# Design review: a nanobody against a DUF1330 protein

The target, a DUF1330 domain-containing protein from Methylorubrum extorquens: MAKGFWIVRVDVSDAEAYKAYAAANGAAFARFGGRFLVRGGAFEAVAGQARARNVIVEFPSYDDALACWNSDLYQSARALQKGGAEADILVIEGYDGPQPVVSEPSPMPGTASE

The starting nanobody: QVQLVESGGGSVQAGGSLRLSCAASGSISSDYAMAWFRQAPGKGREGVAVIDFDPHYTDAVKGRFTISQDNAKNTLYLQMNSLKPEDTAMYYCAARDLESALKSGLWSLGGYYWGQGTQVTVSS

This is the structural model for those sequences.
């Protein structure tokens, strides 16, 4: 079963309101099985524009991720932001298919040493 | 202006613990990222721990140090456990406007208000 995720990119204009939201949001994540994979860590904007704070939350499934977003518990916490943040947020299904692999090297003279 | 006064430094044997405190003159819970930095003799000032909305630590101290804030007392703390001789340094409490800190990076030295520092010495 694929996991579900929130990808959150946010700029904060009211630090006090956002701190209140951040202090309150943990209950919702705990109830829906959310765990932080990325939580405001250092980043480089290597192409395009980046917002100042970036967060990834993993959930047991896409449905859990979406249920967390739609829950009264989460939305009550979010209301504490009082419009003091601008964010791009998506809920997205994880990928549990094949990963890229390294091709087998071409036949080469032996490099084993004794 | 924000004024920061550290205390709790001292000498301790390796493996020991110390708790640093930083008293602030203004509200530090609403508008600021709060941090501990350190500087060993002959070295540059380096980050230790920062709170913006969450605690962040450098790899050198993860699992051993804990940063915390008491908003009611306007005080920042650093609990330092399992101390090593390489933790010997002057420890500085620091505060930076939170919006600016997020834009320029929490570990960047620029823009922080600094305390005078408190010395931590860890003997082997």
């Amino acid at each position: 079963m694929a996991k579900g995720f929130w990808i959150v990119r946010v700029d904060v204009s009211d630090a006090e309101a956002y701190k209140a939201y951040a202090a309150a949001n943990g209950a919702a994540f705990a109830r829906f099985g959310g765990r932080f994979l990325v939580r405001g860590g250092a980043f480089e904007a290597v192409a395009g524009q980046a917002r100042a704070r970036n967060v990834i939350v993993e959930f047991p499934s896409y449905d859990d991720a979406l249920a967390c977003w739609n829950s009264d518990l989460y939305q009550s916490a979010r209301a504490l932001q009082k419009g003091g943040a601008e964010a791009d947020i998506l809920v997205i299904e994880g990928y549990d298919g094949p990963q890229p692999v390294v091709s087998e090297p071409s036949p080469m003279p032996g490099t084993a040493s004794e | 202006q924000v004024q920061l006064v550290e205390s709790g430094g001292g000498s301790v044997q390796a493996g020991g613990s110390l708790r640093l405190s930083c008293a602030a003159s203004g509200s530090i819970s609403s508008d600021y990222a709060m941090a501990w930095f350190r500087q060993a003799p002959g070295k540059g000032r380096e980050g230790v721990a920062v709170i913006d909305f969450d605690p962040h630590y450098t790899d050198a101290v993860k699992g051993r140090f804990t940063i915390s804030q008491d908003n009611a007392k306007n005080t920042l703390y650093l609990q330092m456990n399992s101390l090593k001789p390489e933790d010997t340094a002057m420890y500085y409490c620091a505060a930076r406007d939170l919006e600016s800190a997020l834009k320029s990076g929490l570990w960047s030295l620029g823009g922080y208000y600094w305390g005078q520092g408190t010395q931590v010495t860890v003997s082997s």

The nanobody sits against a target helix carrying Ala15, Glu16, Tyr18 and Lys19, strands carrying Val12, Arg39 and Arg53, and a loop at Gly40. Numbering is sequential along each chain, without an antibody scheme, and all mutations are in the binder. Every structure and outcome here is computed, and none is measured.

## 1. Phe53Met and Glu99Ile

Phe53 in CDR2 rests on the target's Val12, Tyr18, Lys19 and Arg53, while Glu99 in CDR3 grazes Val12. The prediction is greatly enhanced binding, and both mutations carry forward. Met53 trades Val12 for Ala22, and Ile99 covers Val12 and Ser13. Flexible methionine may fit the helix better, and isoleucine probably suits valine better than a charge does, but their effects cannot be separated.

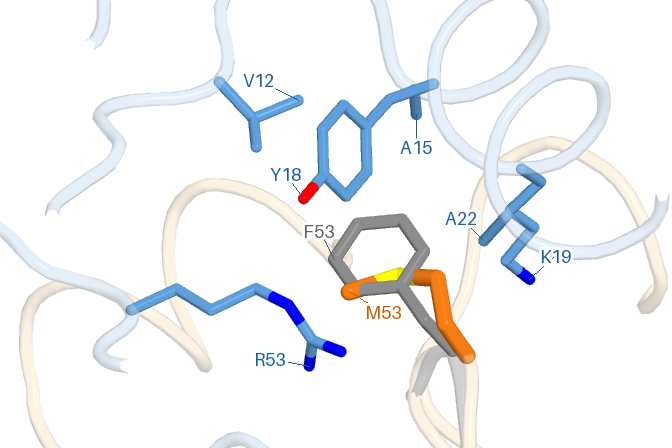
Phe53Met by target Tyr18, Lys19, Ala22 and Arg53, with the old side chain gray, the new orange and target residues blue. In every panel, a dashed line is a polar contact in that particular model; the discussion ignores those that don't recur across predictions.

## 2. Ser30Met, Asp54Gly, Leu98Ser and Leu106Phe

On the target, Ser30 (CDR1) meets Glu16, Asp54 (CDR2) pairs with Arg39 and Arg53, Leu98 (CDR3) lies against Ala15 and Lys19, and Leu106 (CDR3) skims Gly40. In the model, this variant badly underperforms the best design so far. It finds no reliable placement, plausibly because two salt bridges and a hydrophobic contact go together.

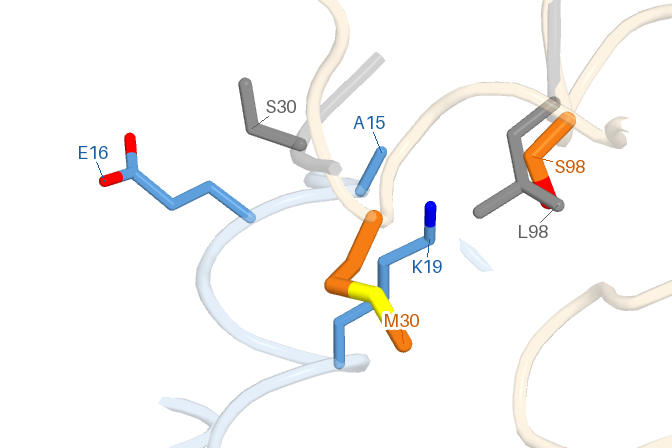
Ser30Met and Leu98Ser, overlaid on the earlier pose, near target Ala15, Glu16 and Lys19.

## 3. Tyr32Phe, Leu98Thr, Lys103Thr and Trp107Thr

Tyr32 in CDR1 has a backbone hydrogen bond with target Lys19, and Leu98 leans on the helix. In CDR3, Lys103 and Trp107 brush target Ala52 and Ala42, respectively. With these mutations, the modelled complex weakens sharply. Its arrangement is uncertain; smaller, polar threonines may strip packing from CDR3.

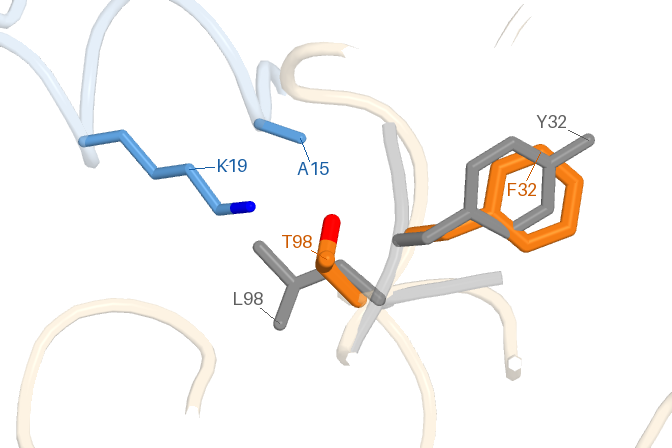
Leu98Thr and Tyr32Phe, overlaid on the earlier pose, near target Ala15 and Lys19.

## 4. Ser29Arg and Asp54Pro

Ser29 in CDR1 makes a backbone hydrogen bond with target Lys19, and Asp54 bridges both target arginines. The pair appears to impair predicted binding severely. No dependable pose emerges. Proline removes a charge partner and constrains the backbone, while the added arginine may repel Lys19.

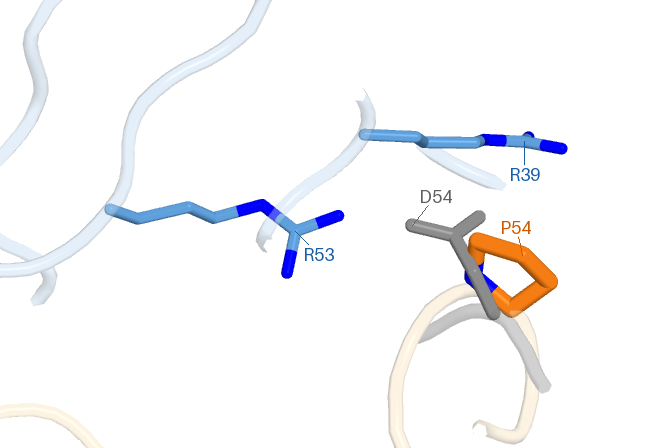
Asp54Pro beside target Arg39 and Arg53.

## 5. Asp31Lys

Asp31 in CDR1 lies just within reach of target Ala15 and Lys19. The variant is computed to outperform the best design so far and replaces it. Lys31 is equally peripheral, so contacts do not explain the gain. Reversing the charge near target Glu16 may help.

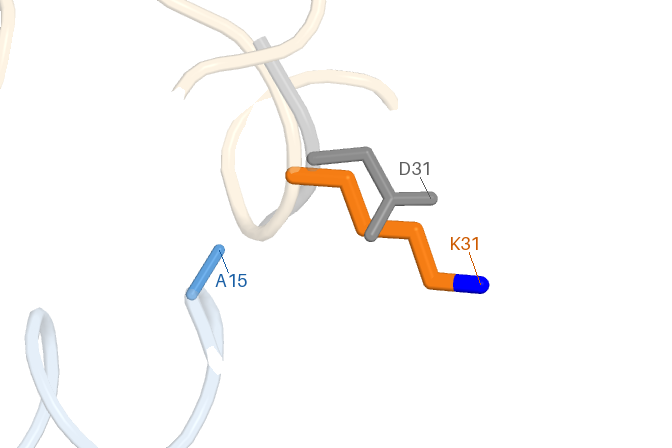
Asp31Lys near target Ala15.

## 6. Ser30Thr and Trp107Lys

Ser30 rests on target Glu16, and Trp107 only grazes Ala42. Predicted recognition of the target is far poorer. Thr30 keeps its contact, Lys107 skims Ala42 and Glu44, and binder His56 gains a hydrogen bond to the Gly40 backbone. None of this explains the drop, though tryptophan may support CDR3's shape.

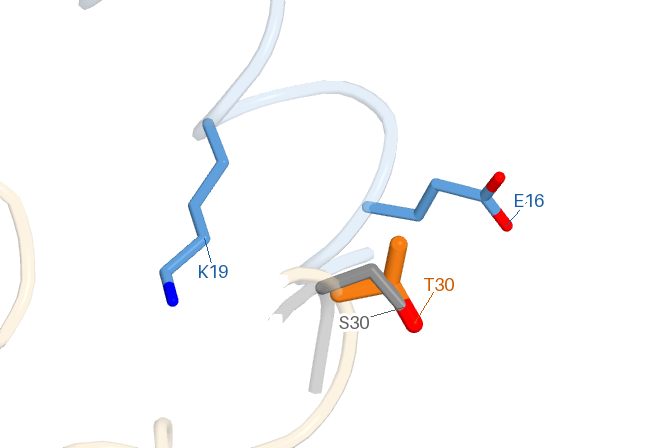
Ser30Thr near target Glu16 and Lys19.

## 7. Asp52Gln and Asp54Pro

Both CDR2 aspartates form salt bridges with target Arg53, and Asp54 also pairs with Arg39. The predicted result is greatly reduced binding. Gln52 hardly reaches Arg53, and Pro54 merely rests on Arg39. New backbone hydrogen bonds link binder Met53 to Arg53 and His56 to Arg39 and Gly40, but apparently cannot replace the charge pairing.

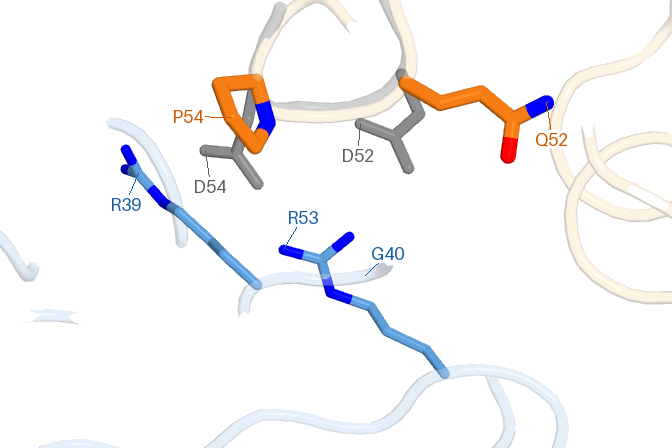
Asp54Pro and Asp52Gln by target Arg39, Gly40 and Arg53.

## 8. Ser100Glu

Ser100 in CDR3 has no lasting contact with the target. In the model, the variant performs like the best design so far, which stays unchanged. Glu100 also makes no steady contact, probably explaining why the charge is tolerated.

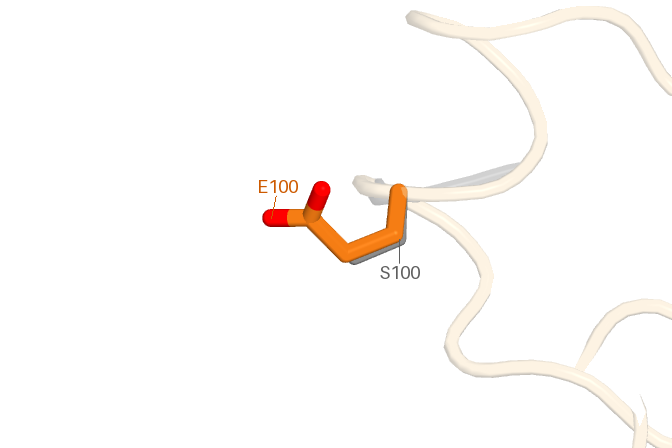
Ser100Glu, with no target residue close enough to draw.

## 9. Leu106Phe

Leu106 sits at the edge of target Gly40. The modelled complex holds about as before, and the mutation is not kept. The larger ring brushes Gly40, Gly41 and Ala42, perhaps too lightly to matter.

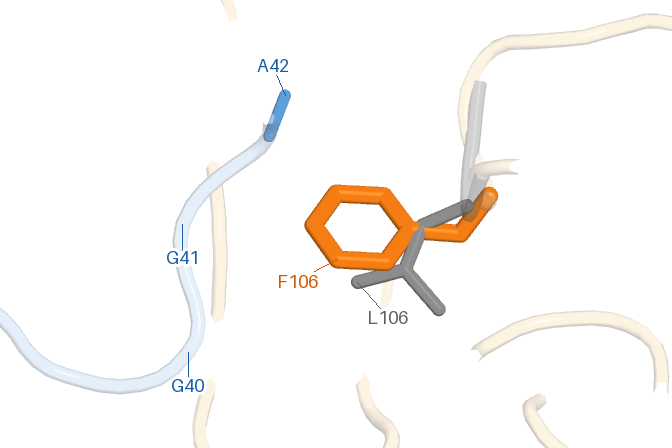
Leu106Phe beside target Gly40, Gly41 and Ala42.

## 10. Ser30Lys and Leu98Phe

Ser30 touches target Glu16, while Leu98 packs against Ala15 and Lys19. Together the mutations appear to impair predicted binding. Lys30 gains a salt bridge to Glu16 and Phe98 keeps leucine's partners, so the contacts leave the loss unexplained. Either larger side chain may fit awkwardly against the helix.

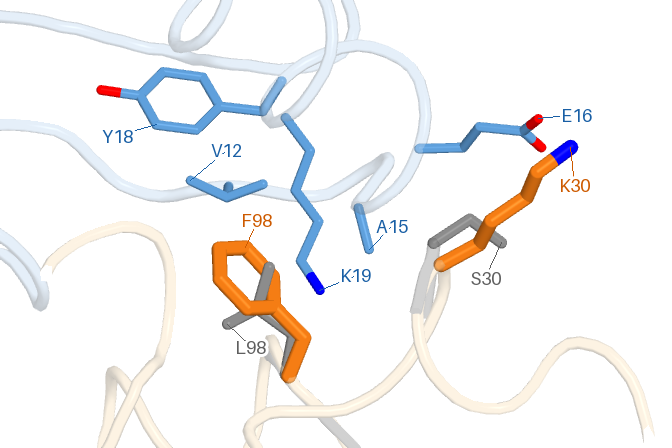
Leu98Phe and Ser30Lys near target Ala15, Glu16 and Lys19.

## 11. Asp52His, Met53Asp, Asp54Lys and Ile99Ala

The aspartates pair with the target's arginines, Met53 lies between its helix and Arg53, and Ile99 covers Val12 and Ser13. The variant is computed to fall far below the best design so far. It has no convincing pose. Lys54 would face like charges, while Asp53 and Ala99 would surrender hydrophobic packing.

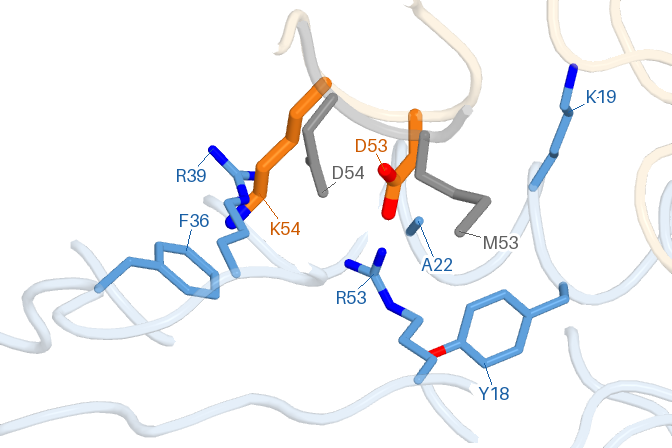
Met53Asp and Asp54Lys, overlaid on the earlier pose, near target Tyr18, Arg39 and Arg53.

## 12. Ser30Lys and Asp52Gln

Ser30 meets target Glu16, and Asp52 pairs with target Arg53. Predicted recognition is poorer. Lys30 again bridges to Glu16, but Gln52 only grazes Lys19, and Met53 leaves Ala22. Binder His56 swaps packing for hydrogen bonds to the Arg39 and Gly40 backbone, and Leu106 settles on Ala42. The lost salt bridge may be costly, though Lys30 could also contribute.

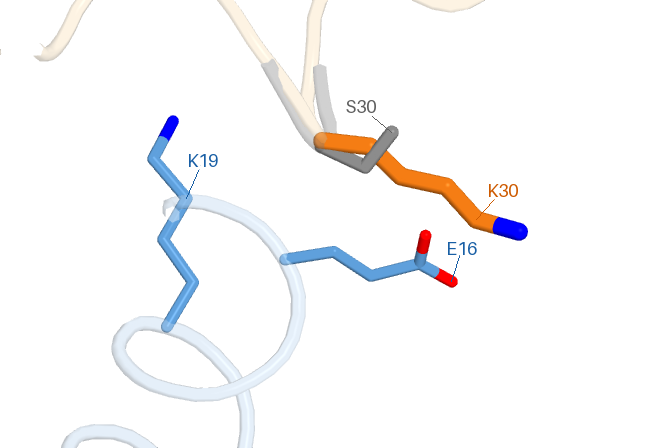
Ser30Lys beside target Glu16 and Lys19.

## 13. Ser30Asp, Asp52Leu, His56Glu and Trp107Ile

These residues touch the target's Glu16, Arg53, Gly40 and Ala42, respectively, the last only lightly. The prediction is much reduced binding. The model cannot place the binder reliably. Asp30 may repel Glu16, and Leu52 cannot form a salt bridge.

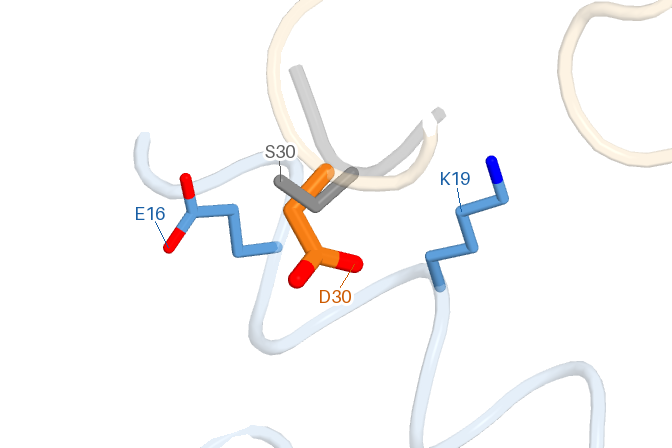
Ser30Asp near target Glu16 and Lys19.

## 14. Met53Leu

Met53 contacts target Tyr18, Lys19, Ala22 and Arg53. The leucine variant underperforms the best design so far in the model. Leu53 misses Ala22, and binder Asp52 loses its salt bridge, despite new contacts from His56 to Gly40, Ile99 to Ala15 and Leu106 to Ala42. Methionine's longer, unbranched chain probably seats CDR2 better.

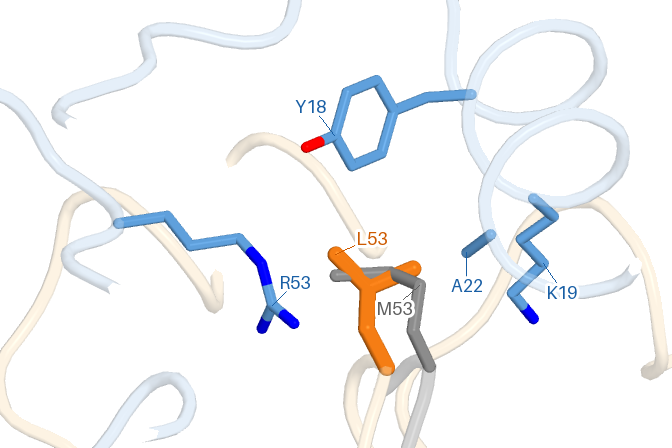
Met53Leu among target Tyr18, Lys19, Ala22 and Arg53.

## 15. Tyr32Arg and Leu102Ala

Tyr32 has its backbone hydrogen bond with target Lys19, and Leu102 in CDR3 packs against Val12. With both changed, the modelled complex weakens greatly. No clear pose results. Alanine is probably too short to cover Val12, and arginine may be unwelcome near Lys19.

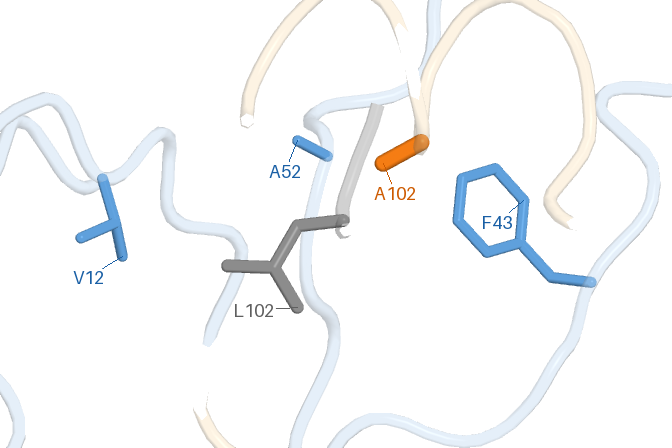
Leu102Ala near target Val12, Phe43 and Ala52.

## 16. Ser30Asp and Leu102Asn

Ser30 rests against target Glu16, and Leu102 against Val12. The pair appears to impair predicted binding heavily. Placement is again uncertain, possibly because one acid faces another and a polar amide faces a hydrophobic patch.

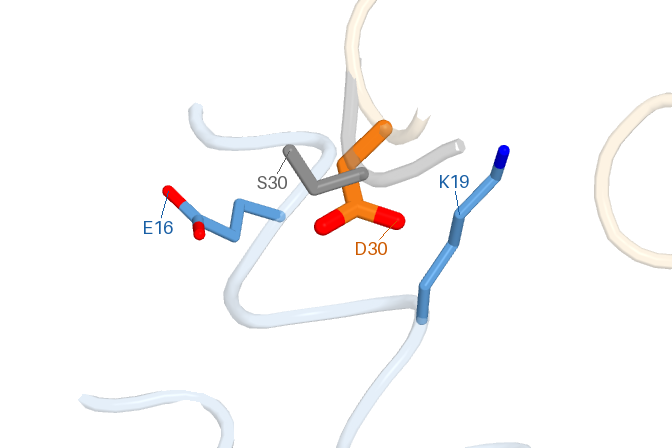
Ser30Asp beside target Glu16 and Lys19.

## 17. Tyr32Ser, Arg96Lys, Ser100Glu and Leu106Phe

Tyr32 has the backbone bond with target Lys19 and Leu106 skims Gly40, while Arg96 and Ser100 in CDR3 lack steady target contacts. The variant is computed to outperform the best design so far, and all four mutations carry forward. Ser32 keeps the backbone bond, Phe106 packs against Gly41, and target Glu16 gains a hydrogen bond from Ser30 and packing from Lys31. Glu100 and Phe106 were each neutral alone, which points to Ser32, Lys96 or the combination. A smaller residue 32 may let CDR1 settle closer.

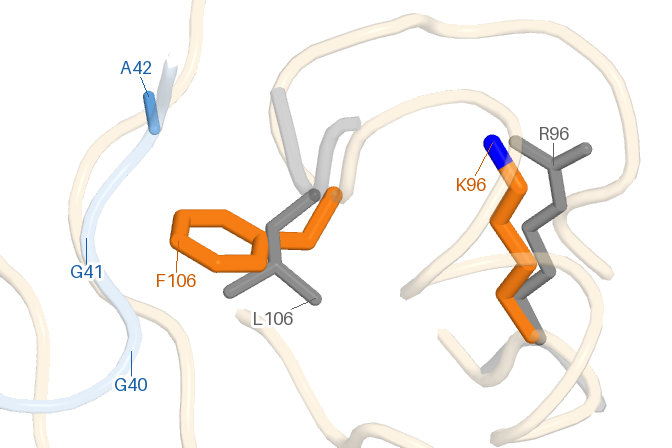
Leu106Phe and Arg96Lys, with target Gly40, Gly41 and Ala42.

## 18. Ser29Ala, Ser30Tyr, Asp54Glu and Phe106Tyr

On the target, Ser29 bonds with Lys19, Ser30 with Glu16 and Asp54 with both arginines, while Phe106 lies on Gly41. Predicted recognition is essentially unchanged, and the mutations are not kept. Ala29 retains the backbone bond and Glu54 both salt bridges, which may preserve the fit. Tyr30 touches Glu16 without hydrogen bonding, Tyr106 only brushes Gly40 and Arg53, and the Lys31–Glu16 and Met53–Lys19 contacts lapse.

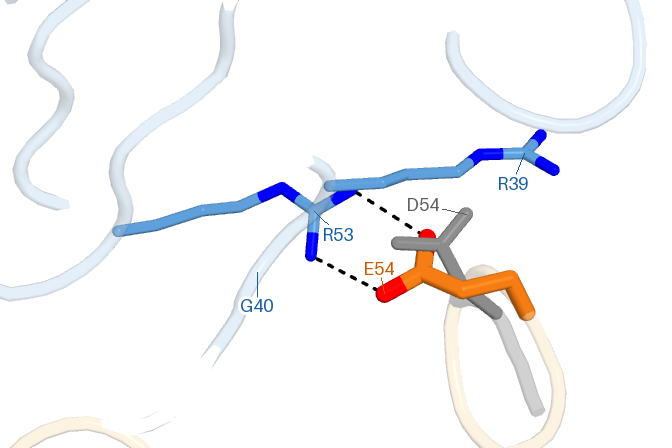
Asp54Glu by target Arg39, Gly40 and Arg53.

## What the target wants

The best design overall is variant 17: QVQLVESGGGSVQAGGSLRLSCAASGSISSKSAMAWFRQAPGKGREGVAVIDMDPHYTDAVKGRFTISQDNAKNTLYLQMNSLKPEDTAMYYCAAKDLIEALKSGFWSLGGYYWGQGTQVTVSS

It carries Asp31Lys, Tyr32Ser, Phe53Met, Arg96Lys, Glu99Ile, Ser100Glu and Leu106Phe. Its interface is modelled with confidence, and its predicted binding is far better than the starting design's.

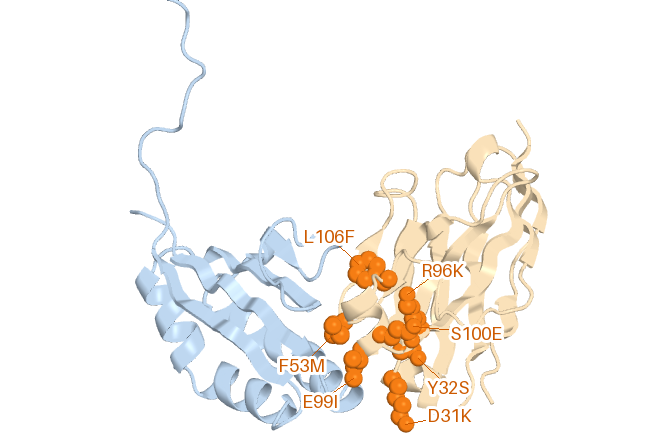
The final complex, with the target pale blue, the binder pale orange and side chains changed from the start as orange spheres.

The predictions favor acids at binder positions 52 and 54, facing target Arg53 and Arg39, with glutamate apparently acceptable at 54. Between them, methionine is preferred to leucine. They also favor aliphatic side chains in CDR3: Leu98 against target Ala15 and Lys19, and Ile99 and Leu102 over Val12. In CDR1, Ser30 and Lys31 suit target Glu16, while positions 29 and 32 keep their backbone bonds to Lys19 with more than one side chain. Positions 100 and 106 tolerate the changes tried alone.

The predictions argue against removing either CDR2 acid, placing an acid at 30, making Leu98 or Leu102 small or polar, or replacing Trp107, although all these warnings come from combined mutations. An added salt bridge or hydrogen bond does not by itself ensure better predicted binding.